Side-chain substitutions in an antibody Fv directed at the protease Prp

The starting design was an antibody Fv modelled against the ribosomal processing cysteine protease Prp, lying across a helix, the following loop and a strand. Every structure here was predicted, and every outcome was computed from those structures rather than measured.

Target sequence: MIQIKVNNYSVEVSGHAGYMPRGSDIVCAGVSALYQTLKESAKELTDGEYKTSSEEGYGRIWPIGEVSDEYKLLVSSFLIGANGIADSYPDYVKVITD

Starting design: VH: DVQLQESGPSLVKPSQTLSLTCSVTGDSITDDEQSWIRKFPGNRLEYMGYVESETDPEYNPSLKSRISITRDTSKNQYYLDLNSVTTEDTATYYCANGTIRYWGQGTLVTVSA VL: DIVLTQSPATLSVTPGNSVSLSCRASQSGGFLLHWYQQKSHESPRLLIKAASKRRSGIPSRFSGSGSGTDFTLSINSVETEDFGMYFCQQRTSSTITFGGGTKLEIK

Numbering runs sequentially along each chain, not by an antibody convention. Binder residues are marked VH or VL, and unmarked residues belong to the target.

CDR-H1 and CDR-H2 of VH lay along the strand from Lys51 to Glu55 and offered acidic side chains to Lys39, Lys43 and Lys51. CDR-H3 met the loop from Asp47 to Glu49, while VL reached Asp47 and the helical residues Glu44 and Glu70. Each candidate was compared with the reference, the leading design at the time, which was initially this one.

The first candidate, VH Asp27 to Gly with VL Arg91 to Tyr, was computed to be unfavorable. Asp27 in CDR-H1 had formed a salt bridge with Lys51, and Arg91 in CDR-L3 with Glu44. The complex could no longer be modelled reliably, plausibly because both replacements were uncharged.

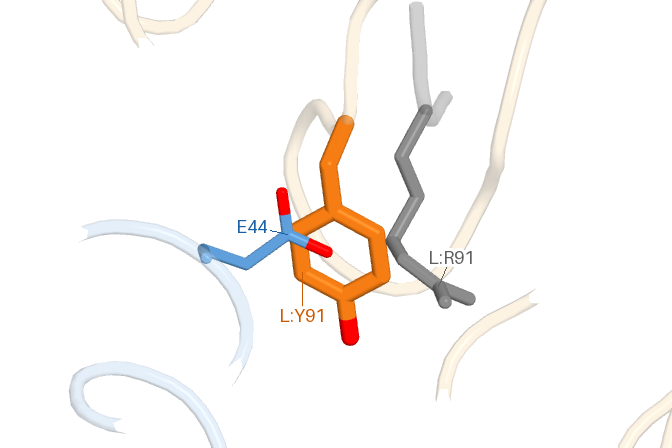
VL Arg91 to Tyr beside Glu44, with the old side chain gray, the new one orange and the target blue. Each close-up shows one of several predicted models, with close polar atoms joined by dashes; the description keeps to bonds found in a majority of the models.

Changing VH Glu52 to Gln and VL Lys49 to Arg was computed to be neutral. VH Glu52 had paired with Lys39 and Lys43, close to the like-charged Glu40; glutamine held no lasting contact. In the VL framework, Arg49 exchanged lysine's hydrogen bonds to the Lys43 and Thr46 backbone for a salt bridge with Asp47. The pose shifted, VH Asp31 lost its strand contacts and VH Arg101 picked up those backbone bonds, so gains may have offset losses.

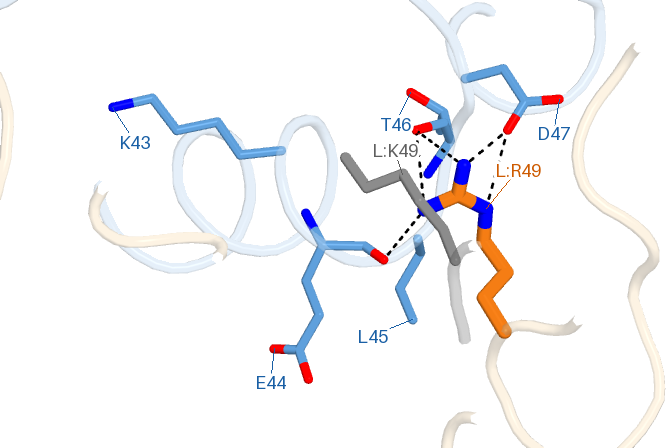
VL Lys49 to Arg, with target residues Lys43 through Asp47.

VH Ser53 to Gly, together with VH Arg101 to Thr, made no appreciable computed difference. Ser53 in CDR-H2 had hydrogen-bonded to the backbone of target Ser54, which glycine only grazed. Threonine gave up the bonds from Arg101 in CDR-H3 to the Asp47 and Gly48 backbone. Neither original side chain appeared essential.

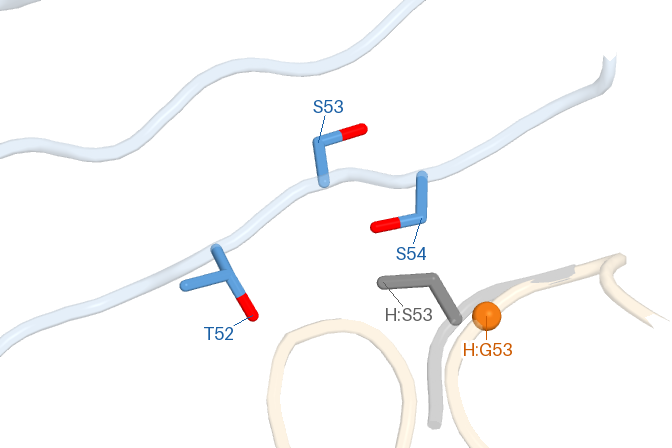
VH Ser53 to Gly, with target Thr52, Ser53 and Ser54.

At the same positions, VH Ser53 to Tyr and VH Arg101 to Trp were computed to be unfavorable, and no dependable pose emerged. Since smaller residues had been tolerated, a bulky ring may have crowded the strand, the loop or both.

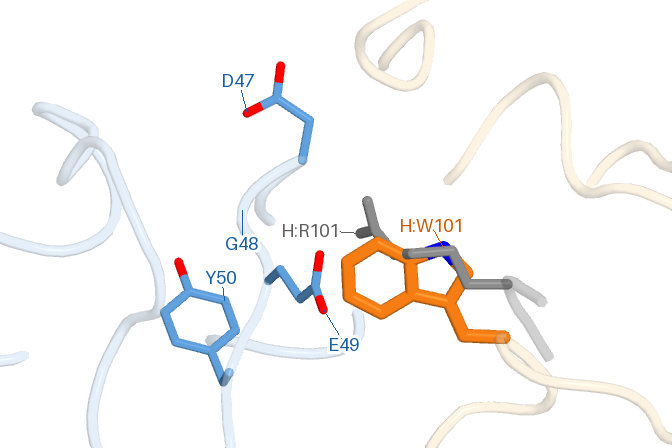
VH Arg101 to Trp, with target residues Asp47 through Tyr50.

Pairing VH Glu54 to Tyr with VL His34 to Tyr was computed to be strongly unfavorable. VH Glu54 had made a backbone hydrogen bond with Ser54 and rested against Glu55, while VL His34 had hydrogen-bonded to Glu44. The candidate's placement was uncertain, and either tyrosine could have been responsible.

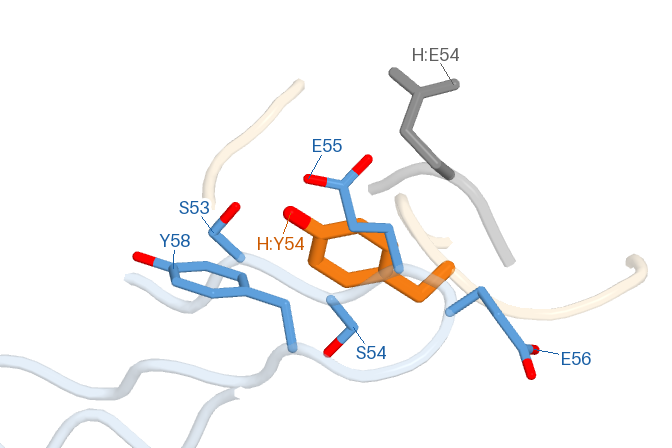
VH Glu54 to Tyr, laid onto the reference pose, with target Ser53 through Glu56 and Tyr58.

For VH Asp31 to Leu with VH Arg101 to Gln, the computed result was neutral. Leucine kept the backbone bond to Thr52 and the contact with Trp62, but lost that with Lys51. Glutamine merely brushed Glu49. The charge at VH position 31 thus seemed dispensable, as one might expect where the hydrogen bond involves only main-chain atoms.

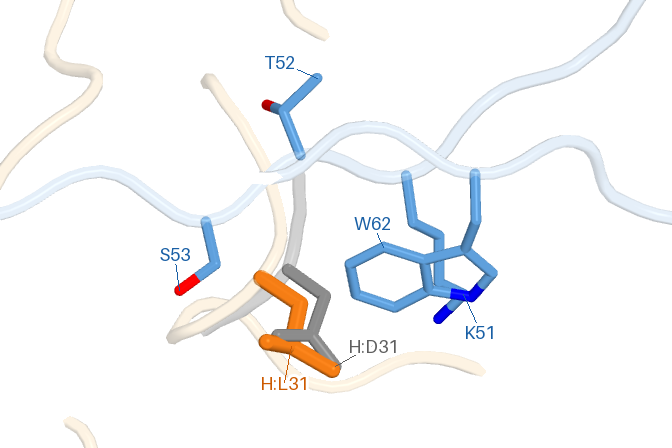
VH Asp31 to Leu, with target Lys51, Thr52, Ser53 and Trp62.

The next candidate carried VH Thr30 to Asn and VL Arg54 to Asp, and was computed to be markedly unfavorable, with no trustworthy pose. The original residues had only skimmed Thr52 and Asp47, respectively, so lost contacts explain little. A new negative charge near Asp47 may have been repelled.

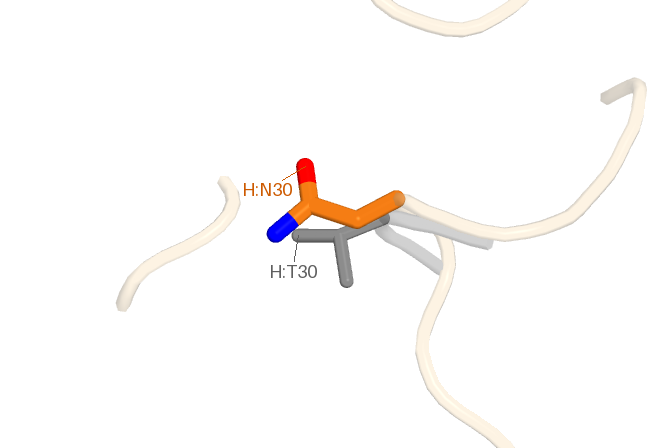
VH Thr30 to Asn, laid onto the reference pose, with no target residue near enough to draw.

VH Asp27 to Glu and VH Tyr102 to Phe were together computed to be unfavorable. The first lengthened the salt-bridge partner of Lys51, and the second removed the hydroxyl that could hydrogen-bond to Glu49. Conservative as both were, the binding geometry became uncertain, suggesting that exact reach or polarity mattered.

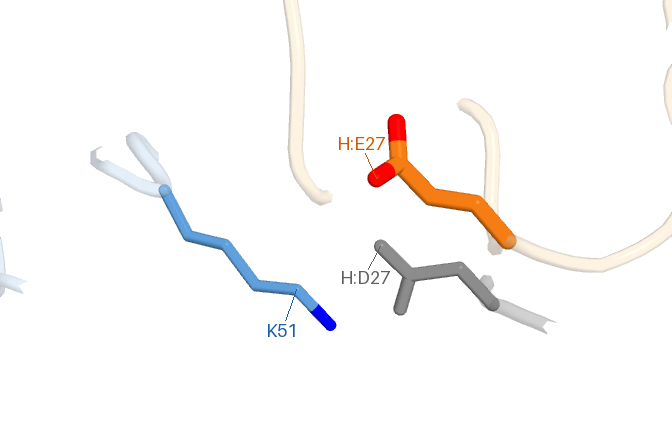
VH Asp27 to Glu beside target Lys51.

Combining VH Ser53 to Thr with VL Lys49 to Glu was computed to be highly unfavorable and left the pose unresolved. Threonine added a branch beside the strand. Glutamate, unlike lysine or arginine, cannot donate hydrogen bonds to backbone carbonyls, and would have brought negative charge near Glu44 and Asp47.

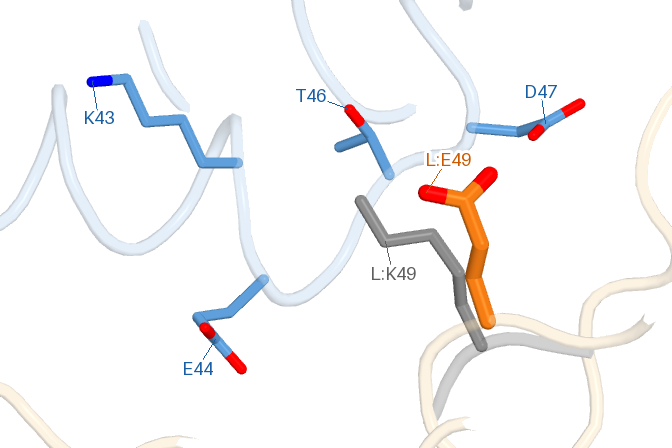
VL Lys49 to Glu, laid onto the reference pose, with target Lys43, Glu44, Thr46 and Asp47.

VH Ser53 to Phe, accompanied by VL Ser56 to Asn, was computed to be unfavorable. No reliable model showed whether the backbone bond from VL position 56 to Asp47 survived. Crowding at VH position 53 would fit the earlier results, although the asparagine could also have contributed.

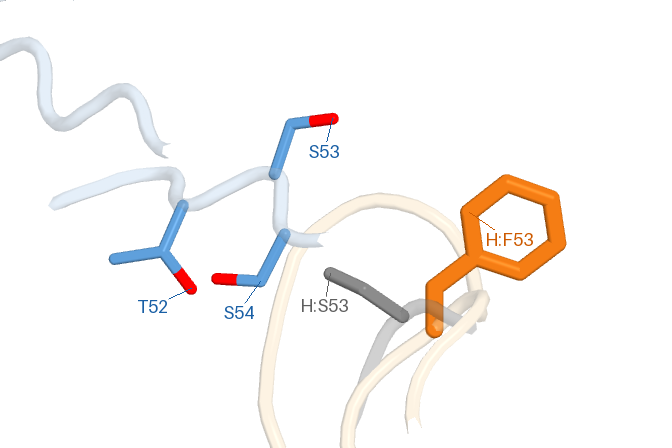
VH Ser53 to Phe, with target Thr52, Ser53 and Ser54.

With VH Asp31 to Glu and VL Ser56 to Arg, the computed outcome was essentially unchanged. Glutamate retained the old contacts and added a salt bridge to Lys51, and VH Arg101 gained one to Glu49. VL Arg56, however, lost the backbone bond to Asp47, perhaps cancelling any benefit.

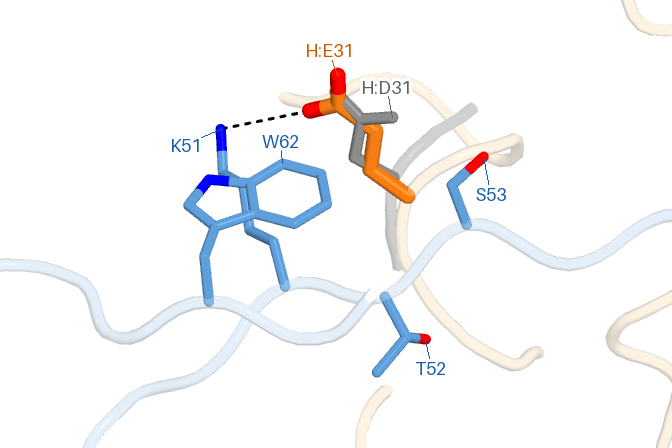
VH Asp31 to Glu, with target Lys51, Thr52, Ser53 and Trp62.

Substituting VH Asp32 to Glu and VH Tyr102 to Phe was computed to be strongly unfavorable, and the Fv could not be placed with confidence. Asp32 had made only glancing contact with Tyr50 and Thr52. A second setback with Phe102 pointed toward the missing bond to Glu49, without isolating it.

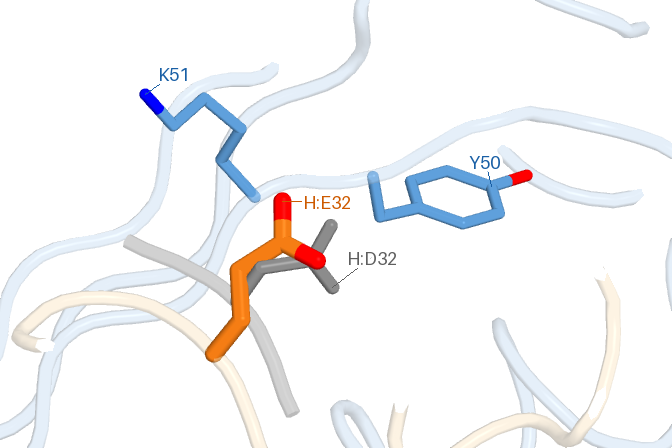
VH Asp32 to Glu, with target Tyr50 and Lys51.

VH Tyr102 to Ile plus VL Arg55 to Lys was computed to be very unfavorable, with no credible pose. Isoleucine offered Glu49 neither ring nor hydroxyl. Lysine kept the positive charge in CDR-L2 but lacked the flat guanidinium group of the arginine that had lain against Asp47.

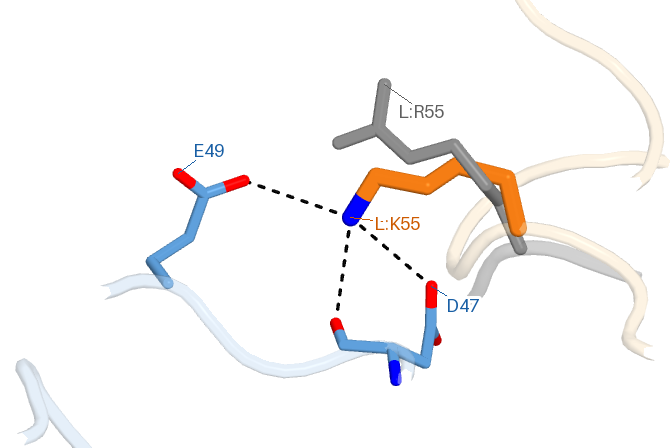
VL Arg55 to Lys, with target Asp47 and Glu49.

In CDR-H2, VH Thr55 to Ile and VH Pro57 to Ile were computed to be favorable. Threonine had rested on Ser54, whereas Ile55 leaned on Glu55; VH position 57 had no persistent contact before or after. The intervening VH Asp56 gained a salt bridge with Lys39, though VL Arg55 lost touch with Asp47. Removing the proline may have let the loop resettle. This candidate became the reference.

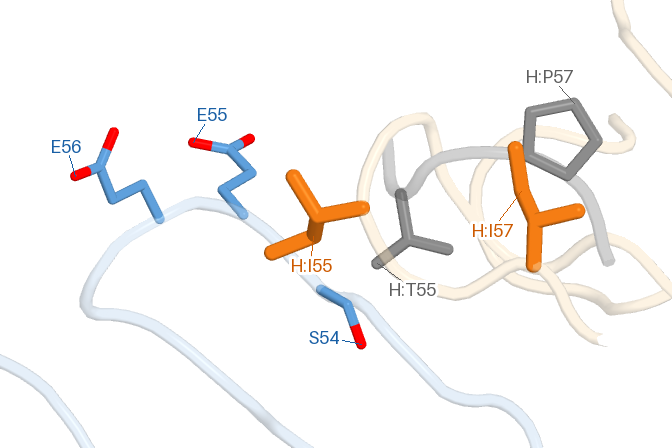
VH Thr55 to Ile and VH Pro57 to Ile, with target Ser54, Glu55 and Glu56.

On that background, VH Asp31 to Glu with VL Arg54 to Ser was computed to be neutral. Glutamate reproduced the aspartate's contacts, this time without a salt bridge, and serine remained at the fringe of Asp47. VL position 54 evidently did not require a positive charge.

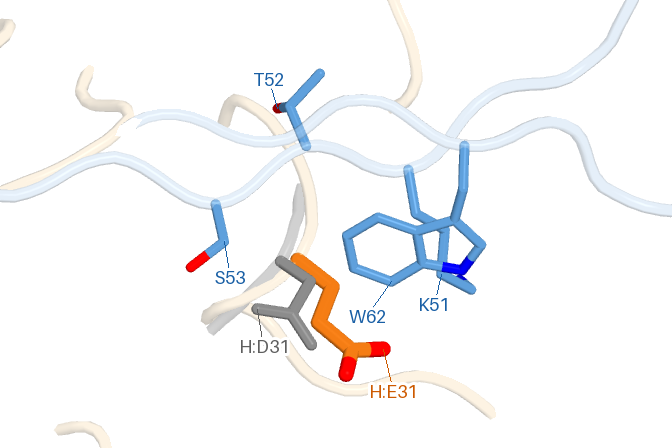
VH Asp31 to Glu, with target Lys51, Thr52, Ser53 and Trp62.

The candidate with VH Asp31 to Tyr and VL Leu32 to Val was computed to be favorable. Tyrosine preserved the backbone bond and spread across Thr52 and target Ser53 as well as Lys51 and Trp62. Valine in CDR-L1 touched Glu44 in addition to Leu45. Broader packing at either site may have outweighed the loss of VH Thr99's contact with Lys43 and the approach of VH Asp27 to Glu49. Both substitutions entered the reference.

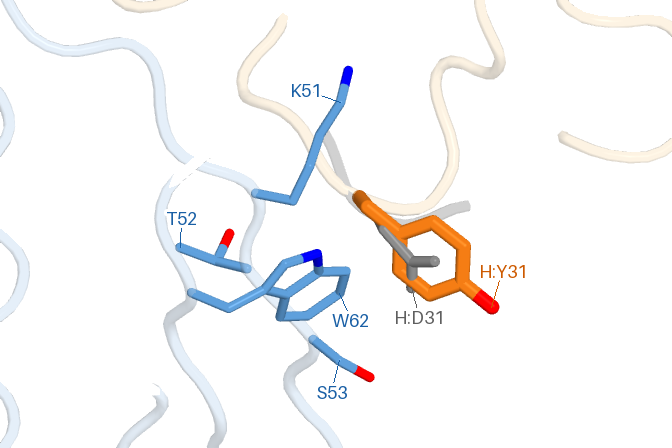
VH Asp31 to Tyr, with target Lys51, Thr52, Ser53 and Trp62.

Introducing VH Gln34 to Asn and VH Ile100 to Leu was computed to be favorable. Neither position held a consistent target contact before or after, so the effect was presumably indirect, perhaps through loop support. VH Ser53 regained its bond to the Ser54 backbone and VH Ile55 reached Ser54, while VL Lys53 withdrew from Thr46 and Asp47 and VH Glu33 neared Glu40. The pair was carried forward.

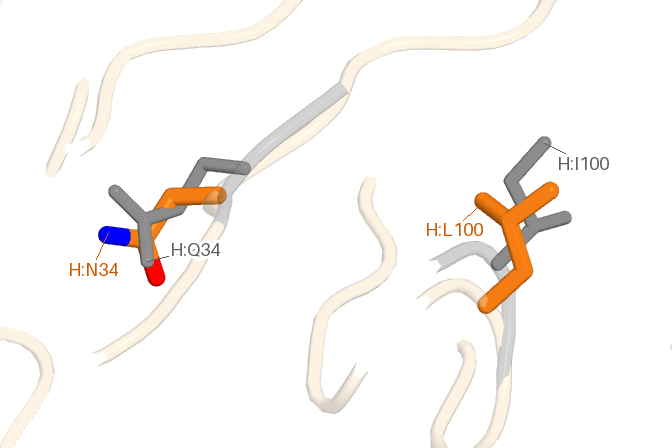
VH Gln34 to Asn and VH Ile100 to Leu, with no target residue near enough to draw.

VH Ser53 to Asn with VL Arg55 to Tyr was computed to be strongly unfavorable. Asparagine still touched Ser54 but lost the hydrogen bond, and VH Ile55 slipped off that residue. Tyrosine lay against Asp47 without a complementary charge, and VH Arg101 lost its salt bridge there. Because glycine had been tolerated at VH position 53, added bulk is a likelier problem at that site than the missing bond.

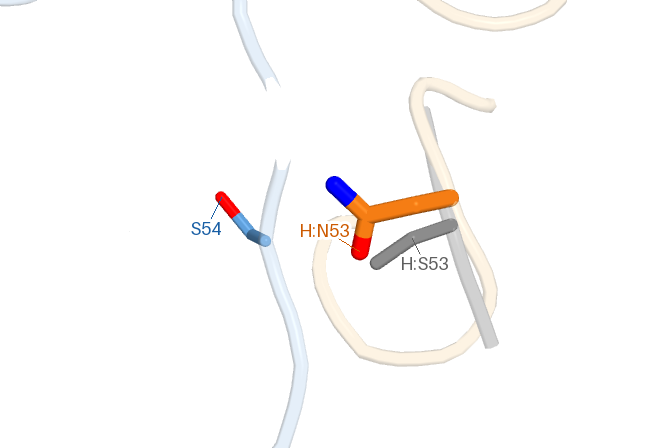
VH Ser53 to Asn beside target Ser54.

The best design overall therefore carried VH Tyr31, Asn34, Ile55, Ile57 and Leu100, with VL Val32. It was computed to be far more favorable than the start, although its predicted interface was only moderately confident.

Final design: VH: DVQLQESGPSLVKPSQTLSLTCSVTGDSITYDENSWIRKFPGNRLEYMGYVESEIDIEYNPSLKSRISITRDTSKNQYYLDLNSVTTEDTATYYCANGTLRYWGQGTLVTVSA VL: DIVLTQSPATLSVTPGNSVSLSCRASQSGGFVLHWYQQKSHESPRLLIKAASKRRSGIPSRFSGSGSGTDFTLSINSVETEDFGMYFCQQRTSSTITFGGGTKLEIK

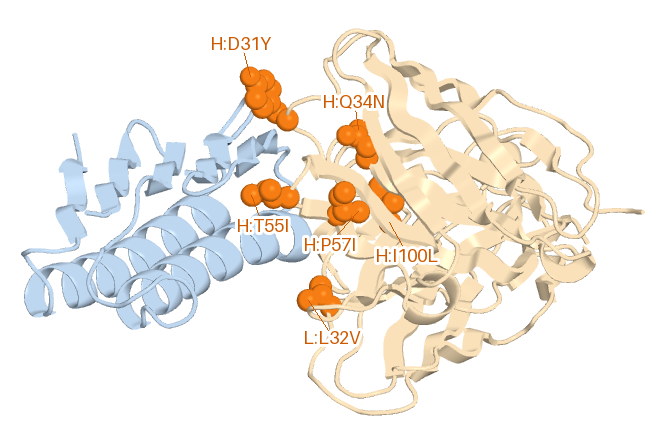
The final complex, with the target pale blue, the binder pale orange and side chains that differ from the start as orange spheres.

Because substitutions came in pairs, the preferences at single positions remain inferences. Along the target's strand, the predictions favored an aromatic VH Tyr31 over Lys51 and Trp62, a small residue at VH position 53, and isoleucines at VH positions 55 and 57. They favored acidic partners for the lysines: VH Asp27 and Asp32 for Lys51, and VH Glu33, Glu52 and Asp56 for Lys39 and Lys43. VH Asn34 and Leu100 appeared to help indirectly.

On the acidic side of the site, the predictions favored hydrogen-bond donors and positive charges: VH Tyr102 at Glu49, VL His34 and Arg91 at Glu44, VL Arg55 at Asp47, and a basic residue at VL position 49, with the compact VL Val32 against Leu45. They argued against anything larger than serine at VH position 53, tryptophan at VH position 101, acids at VL positions 49 and 54, and even conservative replacement of VH Asp27, Asp32 or Tyr102.